# Editing a nanobody against a TlpA family disulfide reductase

The target is a TlpA family protein disulfide reductase from a Gemmatimonadota bacterium.

Target sequence: MAAVLALATAPLAGQQVGSTATPITVTDLNGAEVRLDARAAGKPMLLEFWATWCEVCEALMPTVRAAHARFGQQVDFVGINVTVNESKARVARWVEREKPPYRVMYDARGVAVRAFEAPATSYVVIIDAAGVIRYTGIGEDQDLQAQLSKVVAR

Starting nanobody (the binder, numbered sequentially along the chain): QVQLVESGGGLVQAGGSLRLSCAASGRTDSIWFTGWFRQAPGKERDIVAAIWSRYGIPYYADSVKGRFTISRDNAKNTVYLQMNSLKPEDTAVYYCNAGAFDSTTGSVVDSWGQGTQVTVSS

This is the structural model for those sequences.
């Protein structure tokens, strides 16, 4: 009999860096199904979990726009609306006005929030072209260009 | 599927404190977000504070940071909003909200309490 040492890893909020991102199917604002699978696409992906009422998300937006200006041709930018205290109509009007750089998903079934264990709005996940999570972060002070540089060079 | 009951509102002088409670019942294990929103007369309902159930991460609107604290009592399925250094501008009806996965609709749904009045006199 071998004593199996259960190596307990200290839990961190959200998915661990180095783990494989589970491919998911979510819906956009029109109800169309969208497959989110960086490995199958062969292209890195940035996910942001957000809401129209999230002031931290608004403060992060200039950083997201700058990152998209530099990396948007090489990285799939996806904004996951968390759908709490939201409506499709409100989100659609917000998108029309603010013109965010990312593709907008309306995660009404909570698929992305559950799959990525999103711990809060402003949560960013960067997934490389092999489908591996390389970065997670929360807050307005995220250096997304530095993180994306590491992922695109791979 | 989730019922929310707020309590703890009332009249208080500026500089005072109140503690609001939001007791949840029903399918409470499906809740992943609990928030406090407020609505002053003639205004839109605005977020005040929230707590994410899975990891207990708090969120605060800028207008309340440093004065309000959100917390959770897992044994009572209750979320609290401790409101210190109250200002007349905090006068509003305060609503508890929970975001939960509803198996009936297959969707994330909001549940709302009926609200509790907070009035801060100058």
């Amino acid at each position: 009999m071998a004593a199996v040492l259960a190596l307990a890893t200290a839990p961190l909020a959200g998915q661990q860096v180095g783990s494989t991102a589970t491919p998911i199917t979510v819906t956009d604002l029109n109800g169309a199904e969208v497959r989110l699978d960086a490995r199958a696409a062969g292209k890195p992906m940035l996910l942001e979990f957000w809401a129209t009422w999230c002031e931290v998300c608004e403060a992060l937006m200039p950083t997201v726009r700058a990152a998209h200006a530099r990396f948007g041709q090489q990285v799939d930018f996806v904004g996951i609306n968390v759908t709490v205290n939201e409506s499709k109509a409100r989100v659609a009007r917000w998108v029309e006005r603010e013109k965010p750089p990312y593709r907008v998903m309306y995660d009404a079934r909570g698929v992305a929030v559950r799959a990525f264990e999103a711990p809060a709005t402003s949560y960013v996940v960067i997934i490389d072209a092999a489908g591996v999570i390389r970065y997670t972060g929360i807050g307005e002070d995220q250096d997304l260009q530095a993180q994306l540089s590491k992922v695109v060079a791979r | 599927q989730v019922q929310l009951v707020e309590s703890g509102g009332g009249l208080v002088q500026a500089g005072g404190s109140l503690r609001l409670s939001c007791a949840a019942s029903g399918r409470t294990d499906s809740i992943w977000f609990t928030g406090w929103f407020r609505q002053a007369p003639g205004k839109e309902r605005d977020i005040v504070a929230a707590i994410w159930s899975r990891y207990g991460i708090p969120y605060y609107a800028d207008s309340v940071k440093g004065r309000f604290t959100i917390s959770r009592d897992n044994a009572k399925n209750t979320v609290y909003l401790q409101m210190n250094s109250l200002k007349p501008e905090d006068t509003a009806v305060y609503y508890c909200n929970a975001g939960a996965f509803d198996s009936t609709t297959g969707s994330v749904v909001d549940s709302w309490g009926q609200g509790t009045q907070v009035t801060v006199s100058s």

None of these binders has been made or tested, and all structures and binding effects are predictions.

## 1. Y59W

Q: Does the Y59W variant hold on to the target more tightly?

A: Seemingly not; its predicted grip loosens sharply. The binder's Tyr59, in CDR2, packs against the target's Trp53, Cys54 and Val56 and hydrogen-bonds to the backbone of Trp53 and Glu55. Tryptophan is bulkier and lacks the hydroxyl, so it may fit poorly here, though the variant has no reliable pose to inspect. The starting design remains the running best.

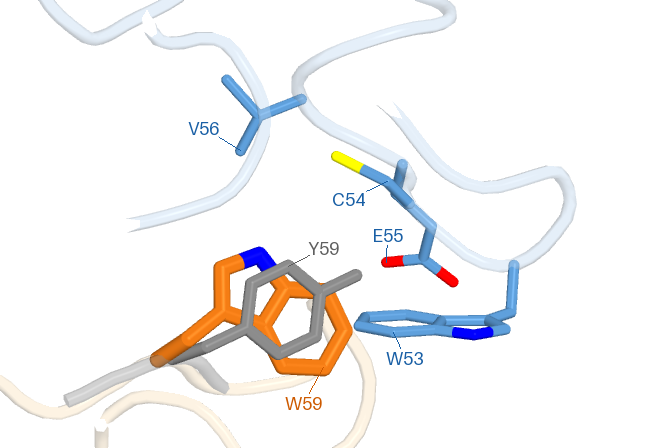
Y59W laid onto the earlier design's pose near the target's Trp53, Cys54, Glu55 and Val56, with the old side chain gray, the new one orange and target residues blue. These views use one predicted model apiece and draw its polar contacts as dashes; the text counts only contacts that most of the models share.

## 2. F101H

Q: For predicted binding, is the F101H variant an upgrade or a downgrade?

A: A large downgrade. Phe101, in the binder's CDR3, rests on the target's Gly110 and Arg114. With histidine, the complex cannot be placed with confidence. A smaller, more polar ring is plausibly a poor cover for exposed backbone and an arginine side chain. Phenylalanine stays.

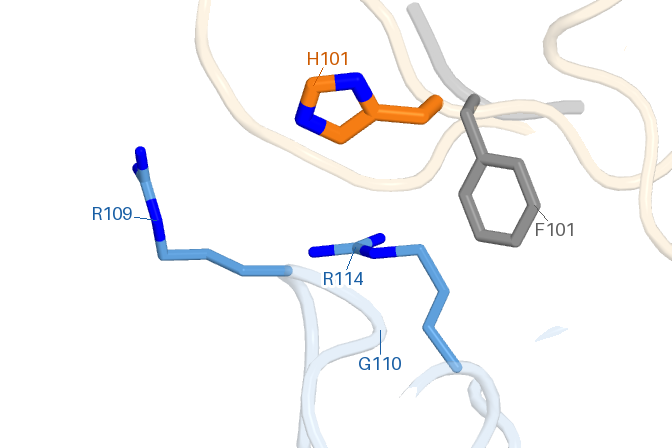
F101H with the target's Arg109, Gly110 and Arg114.

## 3. Y55P

Q: Is modelled binding worse or better with Y55P?

A: Neither; it is about the same. The binder's Tyr55, in CDR2, touches the target's Ala13, Gly14 and Pro119 and hydrogen-bonds to Glu117 and the Gly14 backbone. Proline gives up those bonds, keeps Pro119 and picks up Leu12. Either the bonds contribute little or the new nonpolar contact makes up for them. The edit is not carried forward.

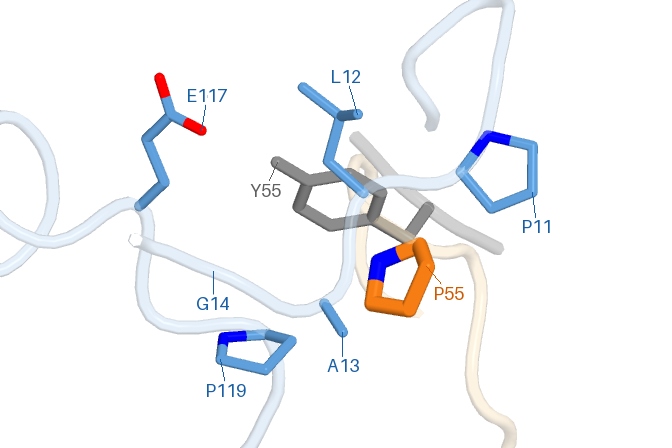
Y55P with the target's Leu12, Ala13, Gly14, Glu117 and Pro119.

## 4. Y55E

Q: Relative to the running best, would Y55E be expected to raise or lower binding?

A: Lower it, most likely. Glutamate loses tyrosine's hydrogen bonds and touches the target's Leu12 and Pro119, just as proline does. That points to charge as the difference: a carboxylate suits neither these nonpolar neighbors nor the target's nearby Glu117. The binder's Val108 also stops packing on the target's Ala108, which may contribute. Tyrosine stays.

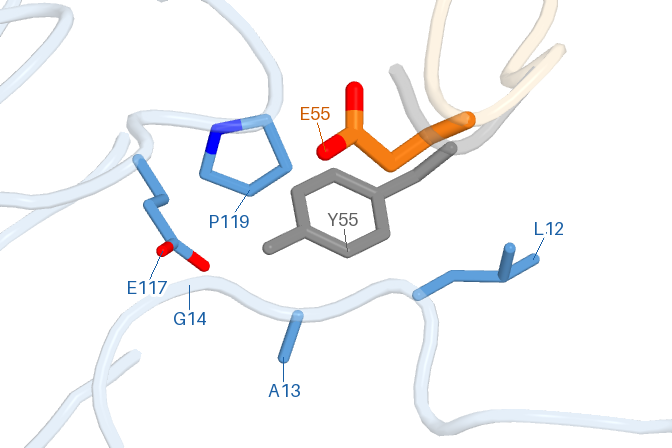
Y55E with the target's Leu12, Ala13, Gly14, Glu117 and Pro119.

## 5. V108A

Q: Should I expect V108A to boost binding?

A: No, expect a decline. The binder's Val108, in CDR3, both packs on the target's Ala108 and forms a backbone-to-backbone hydrogen bond with it. Alanine preserves the bond but loses the packing, suggesting that this position needs some nonpolar bulk. The edit is dropped.

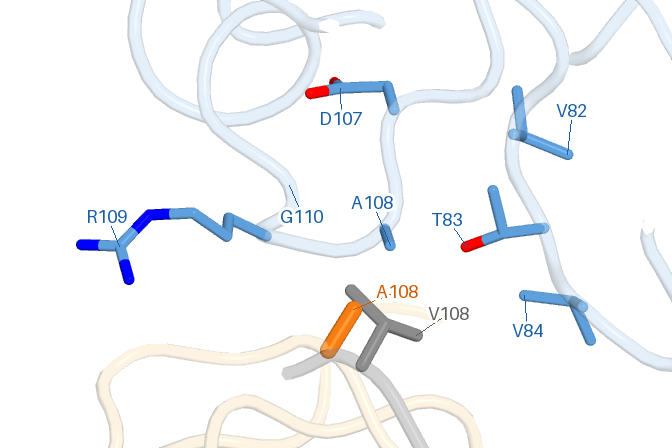
V108A with the target's Val82 to Val84 and Asp107 to Gly110.

## 6. F33L+V108A

Q: Does the F33L+V108A variant hold on to the target more tightly?

A: Seemingly not; its modelled grip loosens. In the binder's CDR1, leucine keeps Phe33's contacts with the target's Trp53 and Val84. Alanine at binder position 108 again retains only the backbone bond, while the binder's Phe101 gains a contact with the target's Arg109. V108A already fares worse alone, so leucine's own effect is unclear. Neither edit is kept.

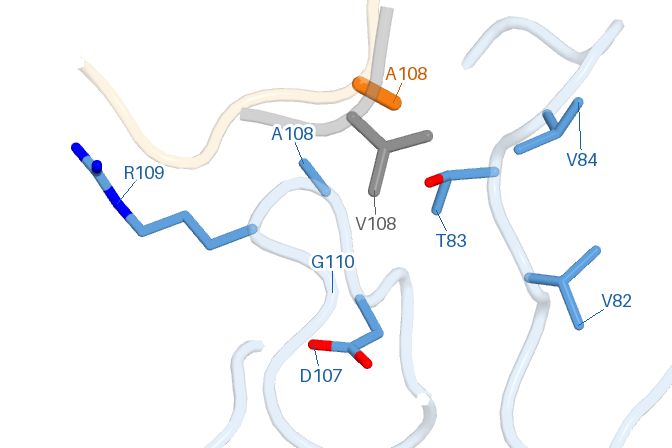
The V108A edit of this pair, with the target's Val82 to Val84 and Asp107 to Gly110.

## 7. F33V+Y59W

Q: Is the F33V+Y59W variant a predicted upgrade or downgrade for binding?

A: A large downgrade. The binder's Phe33 and Tyr59 both lean on the target's Trp53, and replacing them leaves no dependable pose. Y59W has that effect by itself, so this says little about the smaller valine. The starting design is still the running best.

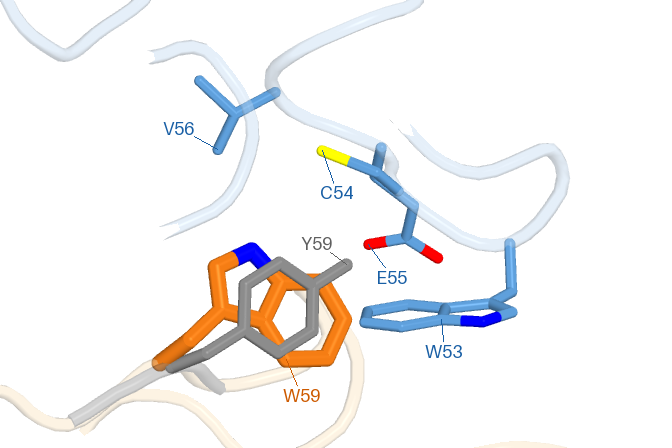
The Y59W edit of this pair, laid onto the earlier design's pose near the target's Trp53 to Val56.

## 8. S103G+V108L

Q: Is predicted binding worse or better with S103G+V108L?

A: Better. Binder position 103, in CDR3, has no lasting target contact as serine or glycine. The longer Leu108 trades valine's hold on the target's Ala108 for nonpolar packing on Val84.

Elsewhere, the binder's Trp32 gains packing and a backbone hydrogen bond at the target's Ala118, and its Trp52 reaches the target's Trp53. The binder's Tyr55 loses its packing on the target's Gly14 and its bond to Glu117. Glycine could alter the loop's shape, so this variant cannot separate the two edits. Both enter the running best.

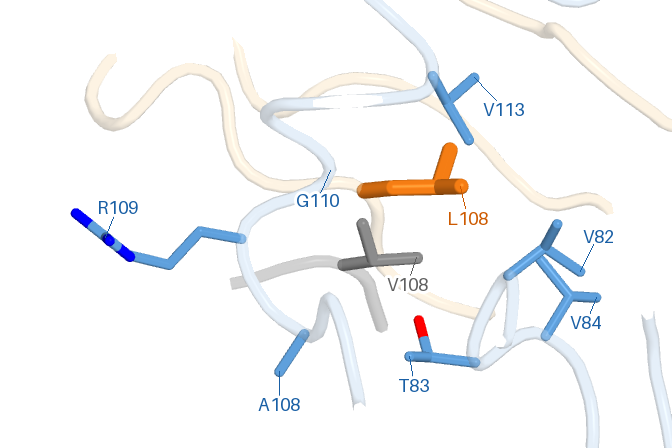
The V108L edit of this pair, with the target's Val82 to Val84, Ala108 to Gly110 and Val113.

## 9. W52F

Q: Relative to the running best, would W52F be expected to raise or lower binding?

A: Raise it, most likely. Trp52, in the binder's CDR2, touches the target's Trp53, Pro119, Ala120 and Thr121. Phenylalanine lets go of Trp53 but keeps the rest, and the binder's Tyr59 gains packing on the target's Trp53. The smaller ring may cover the loop well enough while leaving its neighbor room to settle. W52F is carried forward.

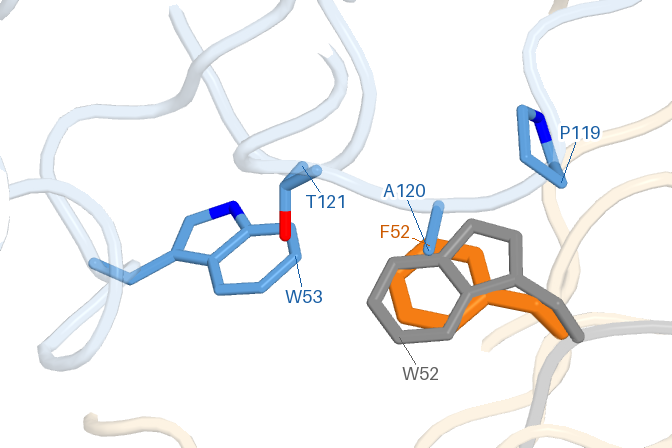
W52F with the target's Trp53, Pro119, Ala120 and Thr121.

## 10. Y59F

Q: Should I expect Y59F to boost binding?

A: No, expect a decline. Without its hydroxyl, the binder's ring still touches the target's Cys54, Glu55 and Val56, but the backbone hydrogen bonds and the packing on Trp53 disappear. The binder's Trp32, Ile57 and Phe101 also lose touch with the target's Val84, Pro119 and Val113, respectively. Taken with Y59W, this suggests the site needs tyrosine's particular shape and hydrogen bonding. Tyr59 stays.

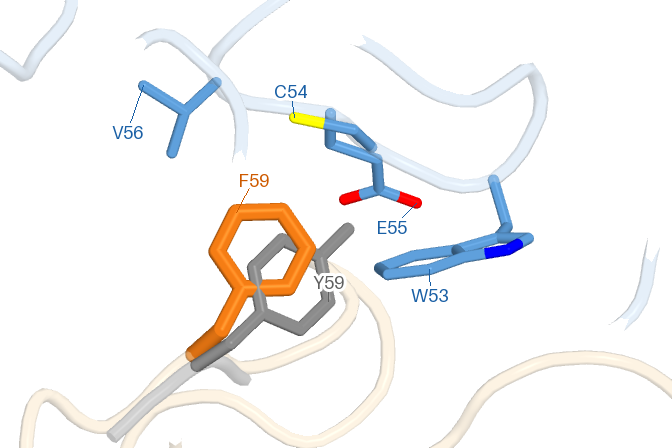
Y59F with the target's Trp53, Cys54, Glu55 and Val56.

## 11. L108V

Q: Does the L108V variant hold on to the target more tightly?

A: Seemingly not; its predicted grip is far weaker. Restoring the binder's valine brings back the packing and backbone bond with the target's Ala108, at the expense of Val84. In CDR2, the binder's Tyr55 gains a hold on the target's Leu12, but Arg54, Ile57 and Tyr59 lose packing on the target's Glu117, Ala120 and Trp53, respectively.

Since the binder's Gly103 is still present, this isolates leucine's value in the current design, where its reach may help seat the whole interface. Leucine stays.

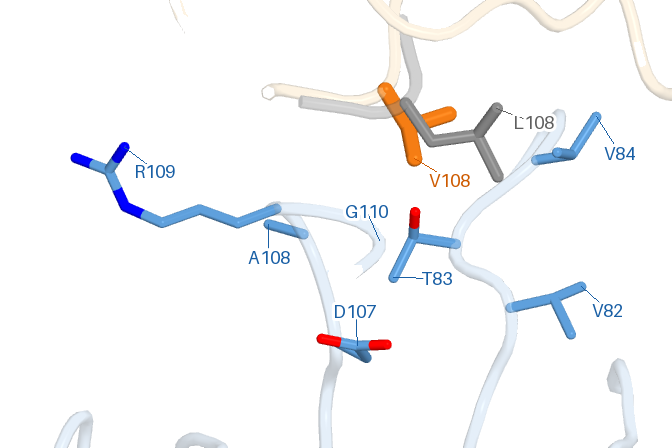
L108V with the target's Val82 to Val84 and Asp107 to Gly110.

## 12. L108P

Q: For modelled binding, is the L108P variant an upgrade or a downgrade?

A: A downgrade. Proline touches the target's Thr83 and Arg109 instead of Val84. The binder's Trp32 gains the target's Ala120, and its Phe101 slides from Arg114 to Gly110, while the binder's Phe52 and Arg54 come away from the target's Pro119 and Glu117. A short, rigid ring probably cannot reproduce leucine's reach. The running best is unchanged.

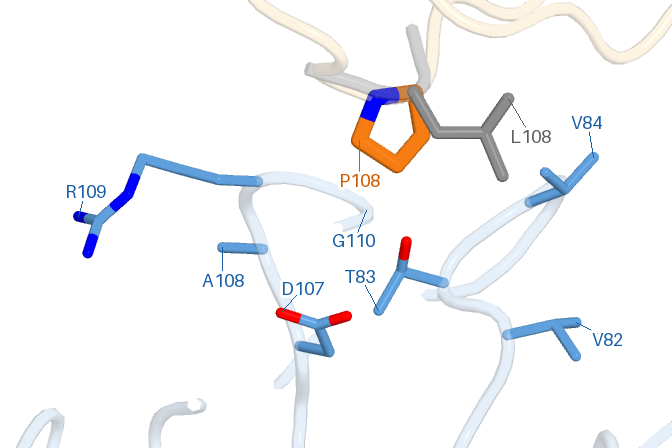
L108P with the target's Val82 to Val84 and Asp107 to Gly110.

## 13. I57Y

Q: Is predicted binding worse or better with I57Y?

A: Worse. Ile57, in the binder's CDR2, sits on the target's Pro119 and Ala120. Tyrosine keeps both and extends to Ala13 and Ile138. The binder's Ser53 also gains packing and a backbone hydrogen bond at the target's Pro119, although its Arg54 loses contact with the target's Glu117. These contacts do not readily explain the decline, and a wider footprint need not mean a better fit. Isoleucine stays.

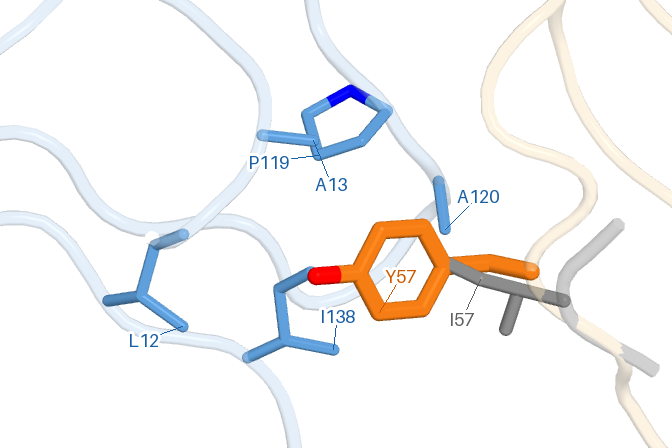
I57Y with the target's Leu12, Ala13, Pro119, Ala120 and Ile138.

## 14. G106Y

Q: Relative to the running best, would G106Y be expected to raise or lower binding?

A: Lower it, most likely. In the running best, the backbone of the binder's Gly106, in CDR3, hydrogen-bonds to the target's Arg114. Tyrosine packs against that arginine but loses the bond. Glycine may permit a close approach or a backbone shape that a bulky residue cannot. The edit is set aside.

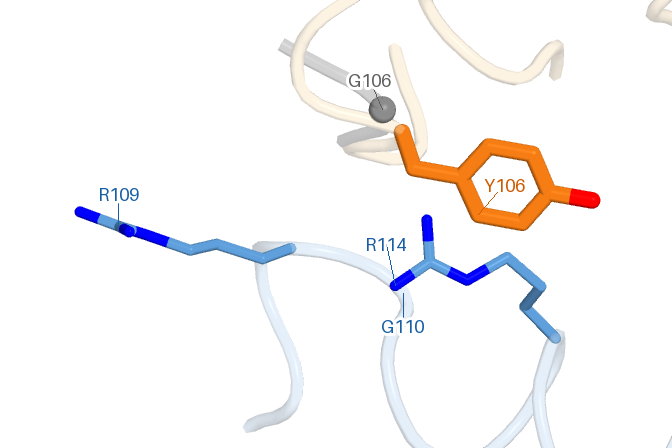
G106Y with the target's Arg109, Gly110 and Arg114.

## 15. F33H

Q: Should I expect F33H to boost binding?

A: No, expect a steep decline. The binder's Phe33 spans the target's Trp53 and Val84, whereas histidine touches only Val84. The pose shifts, pulling the binder's Trp32 off the target's Val84 and its Phe52 off Pro119 and Thr121. Leucine earlier kept the Trp53 contact, so polarity in a hydrophobic spot is a plausible cause. Phe33 stays.

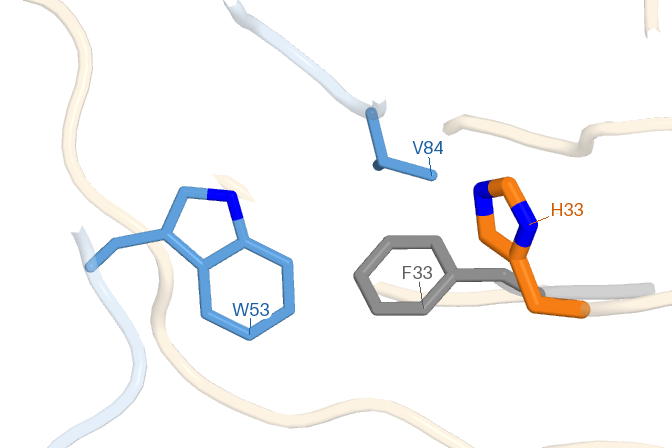
F33H with the target's Trp53 and Val84.

## 16. G99Y

Q: Does the G99Y variant hold on to the target more tightly?

A: Seemingly yes; its predicted grip is far stronger. Gly99, in the binder's CDR3, only grazes the target's Val84. Tyrosine packs against it and hydrogen-bonds to the backbone of Asn85, apparently filling empty space with a ring and a well-placed polar group.

The binder's Trp32 gives up packing on the target's Val84 and Ala118, and its Leu108 moves from Val84 to Gly110. G99Y joins the running best.

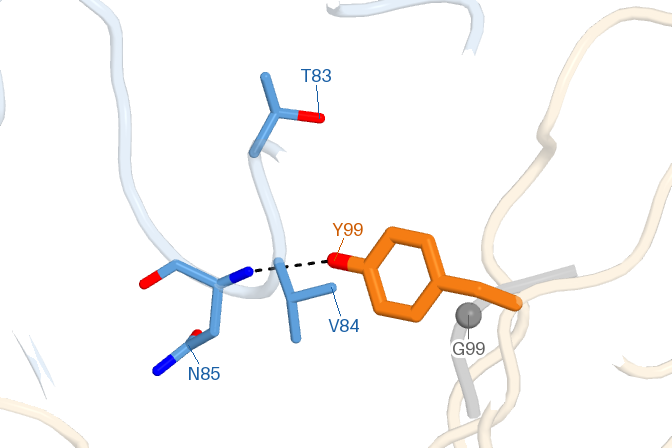
G99Y with the target's Thr83, Val84 and Asn85.

## 17. L108N

Q: Is the L108N variant a predicted upgrade or downgrade for binding?

A: A downgrade. The binder's Leu108 now packs on the target's Gly110 and pairs backbone to backbone with Arg109. Asparagine does neither and merely brushes the target's Thr83 and Ala108. The binder's Tyr99 and Gly106 lose their hydrogen bonds to the target's Asn85 and Arg114, and its Ser107 leaves Arg109.

The binder's Trp32 and Tyr55 regain contacts with the target's Val84 and Gly14, apparently without compensating. Asparagine is close to leucine in size, which suggests that nonpolar character matters as well as reach. Leucine stays.

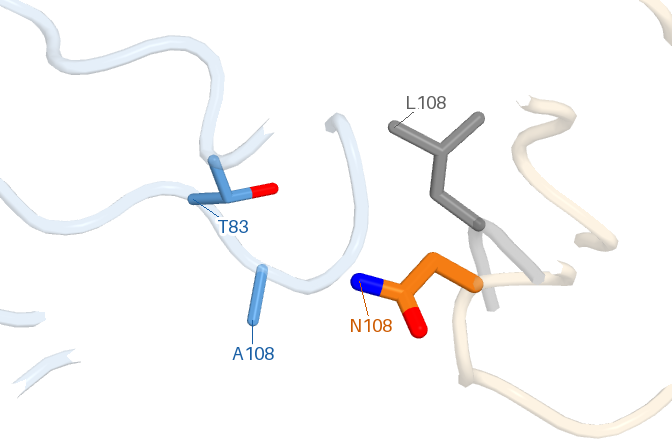
L108N with the target's Thr83 and Ala108, the old binder laid onto the new pose.

## The resulting design

The overall best is variant 16, carrying W52F+G99Y+S103G+V108L. It is predicted to bind far better than the starting design, with a confidently modelled interface.

Final sequence: QVQLVESGGGLVQAGGSLRLSCAASGRTDSIWFTGWFRQAPGKERDIVAAIFSRYGIPYYADSVKGRFTISRDNAKNTVYLQMNSLKPEDTAVYYCNAYAFDGTTGSLVDSWGQGTQVTVSS

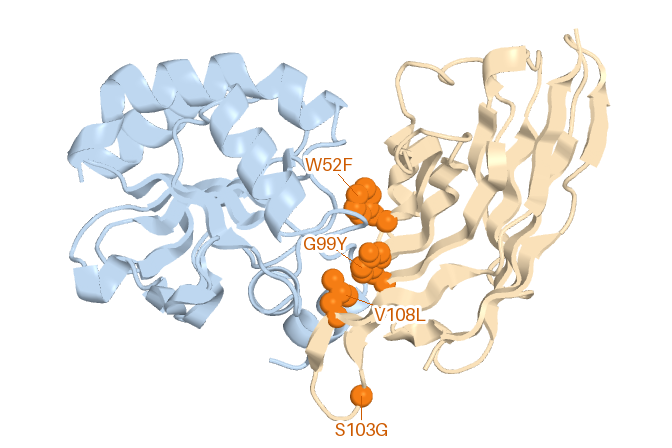
The whole final complex, with the target pale blue, the binder pale orange and side chains that differ from the start as orange spheres.

## What this target wants from a binder

Around the target's Trp53 and Val84, the predictions favor hydrophobic packing backed by hydrogen bonds to the target backbone. The binder's Phe33 spans both residues, its Tyr59 bonds to the target's Trp53 and Glu55, and its Tyr99 covers Val84 while bonding to Asn85.

Along the target's Arg109 to Arg114 stretch, they favor a binder with phenylalanine at 101, glycine at 106 and leucine at 108. Over the target's Pro119 to Thr121 loop, moderate nonpolar side chains do best: the binder's Phe52 and Ile57. Binder position 55 accepts tyrosine or proline, and the contribution of Gly103 remains unknown.

Other modelled contacts are never tested by an edit. They include the binder's Trp32 on the target's Val82 and Val113, framework packing on the target's Trp53 and Asn85, and salt bridges from the binder's Glu44 and Arg54 to the target's Arg90 and Glu117, respectively.

In the binder, the predictions argue against histidine at 33 or 101, glutamate at 55, tryptophan or phenylalanine at 59, and shorter or polar residues at 108. Added bulk is favored at 99, where there seems to be room to fill, but not at 57 or 106.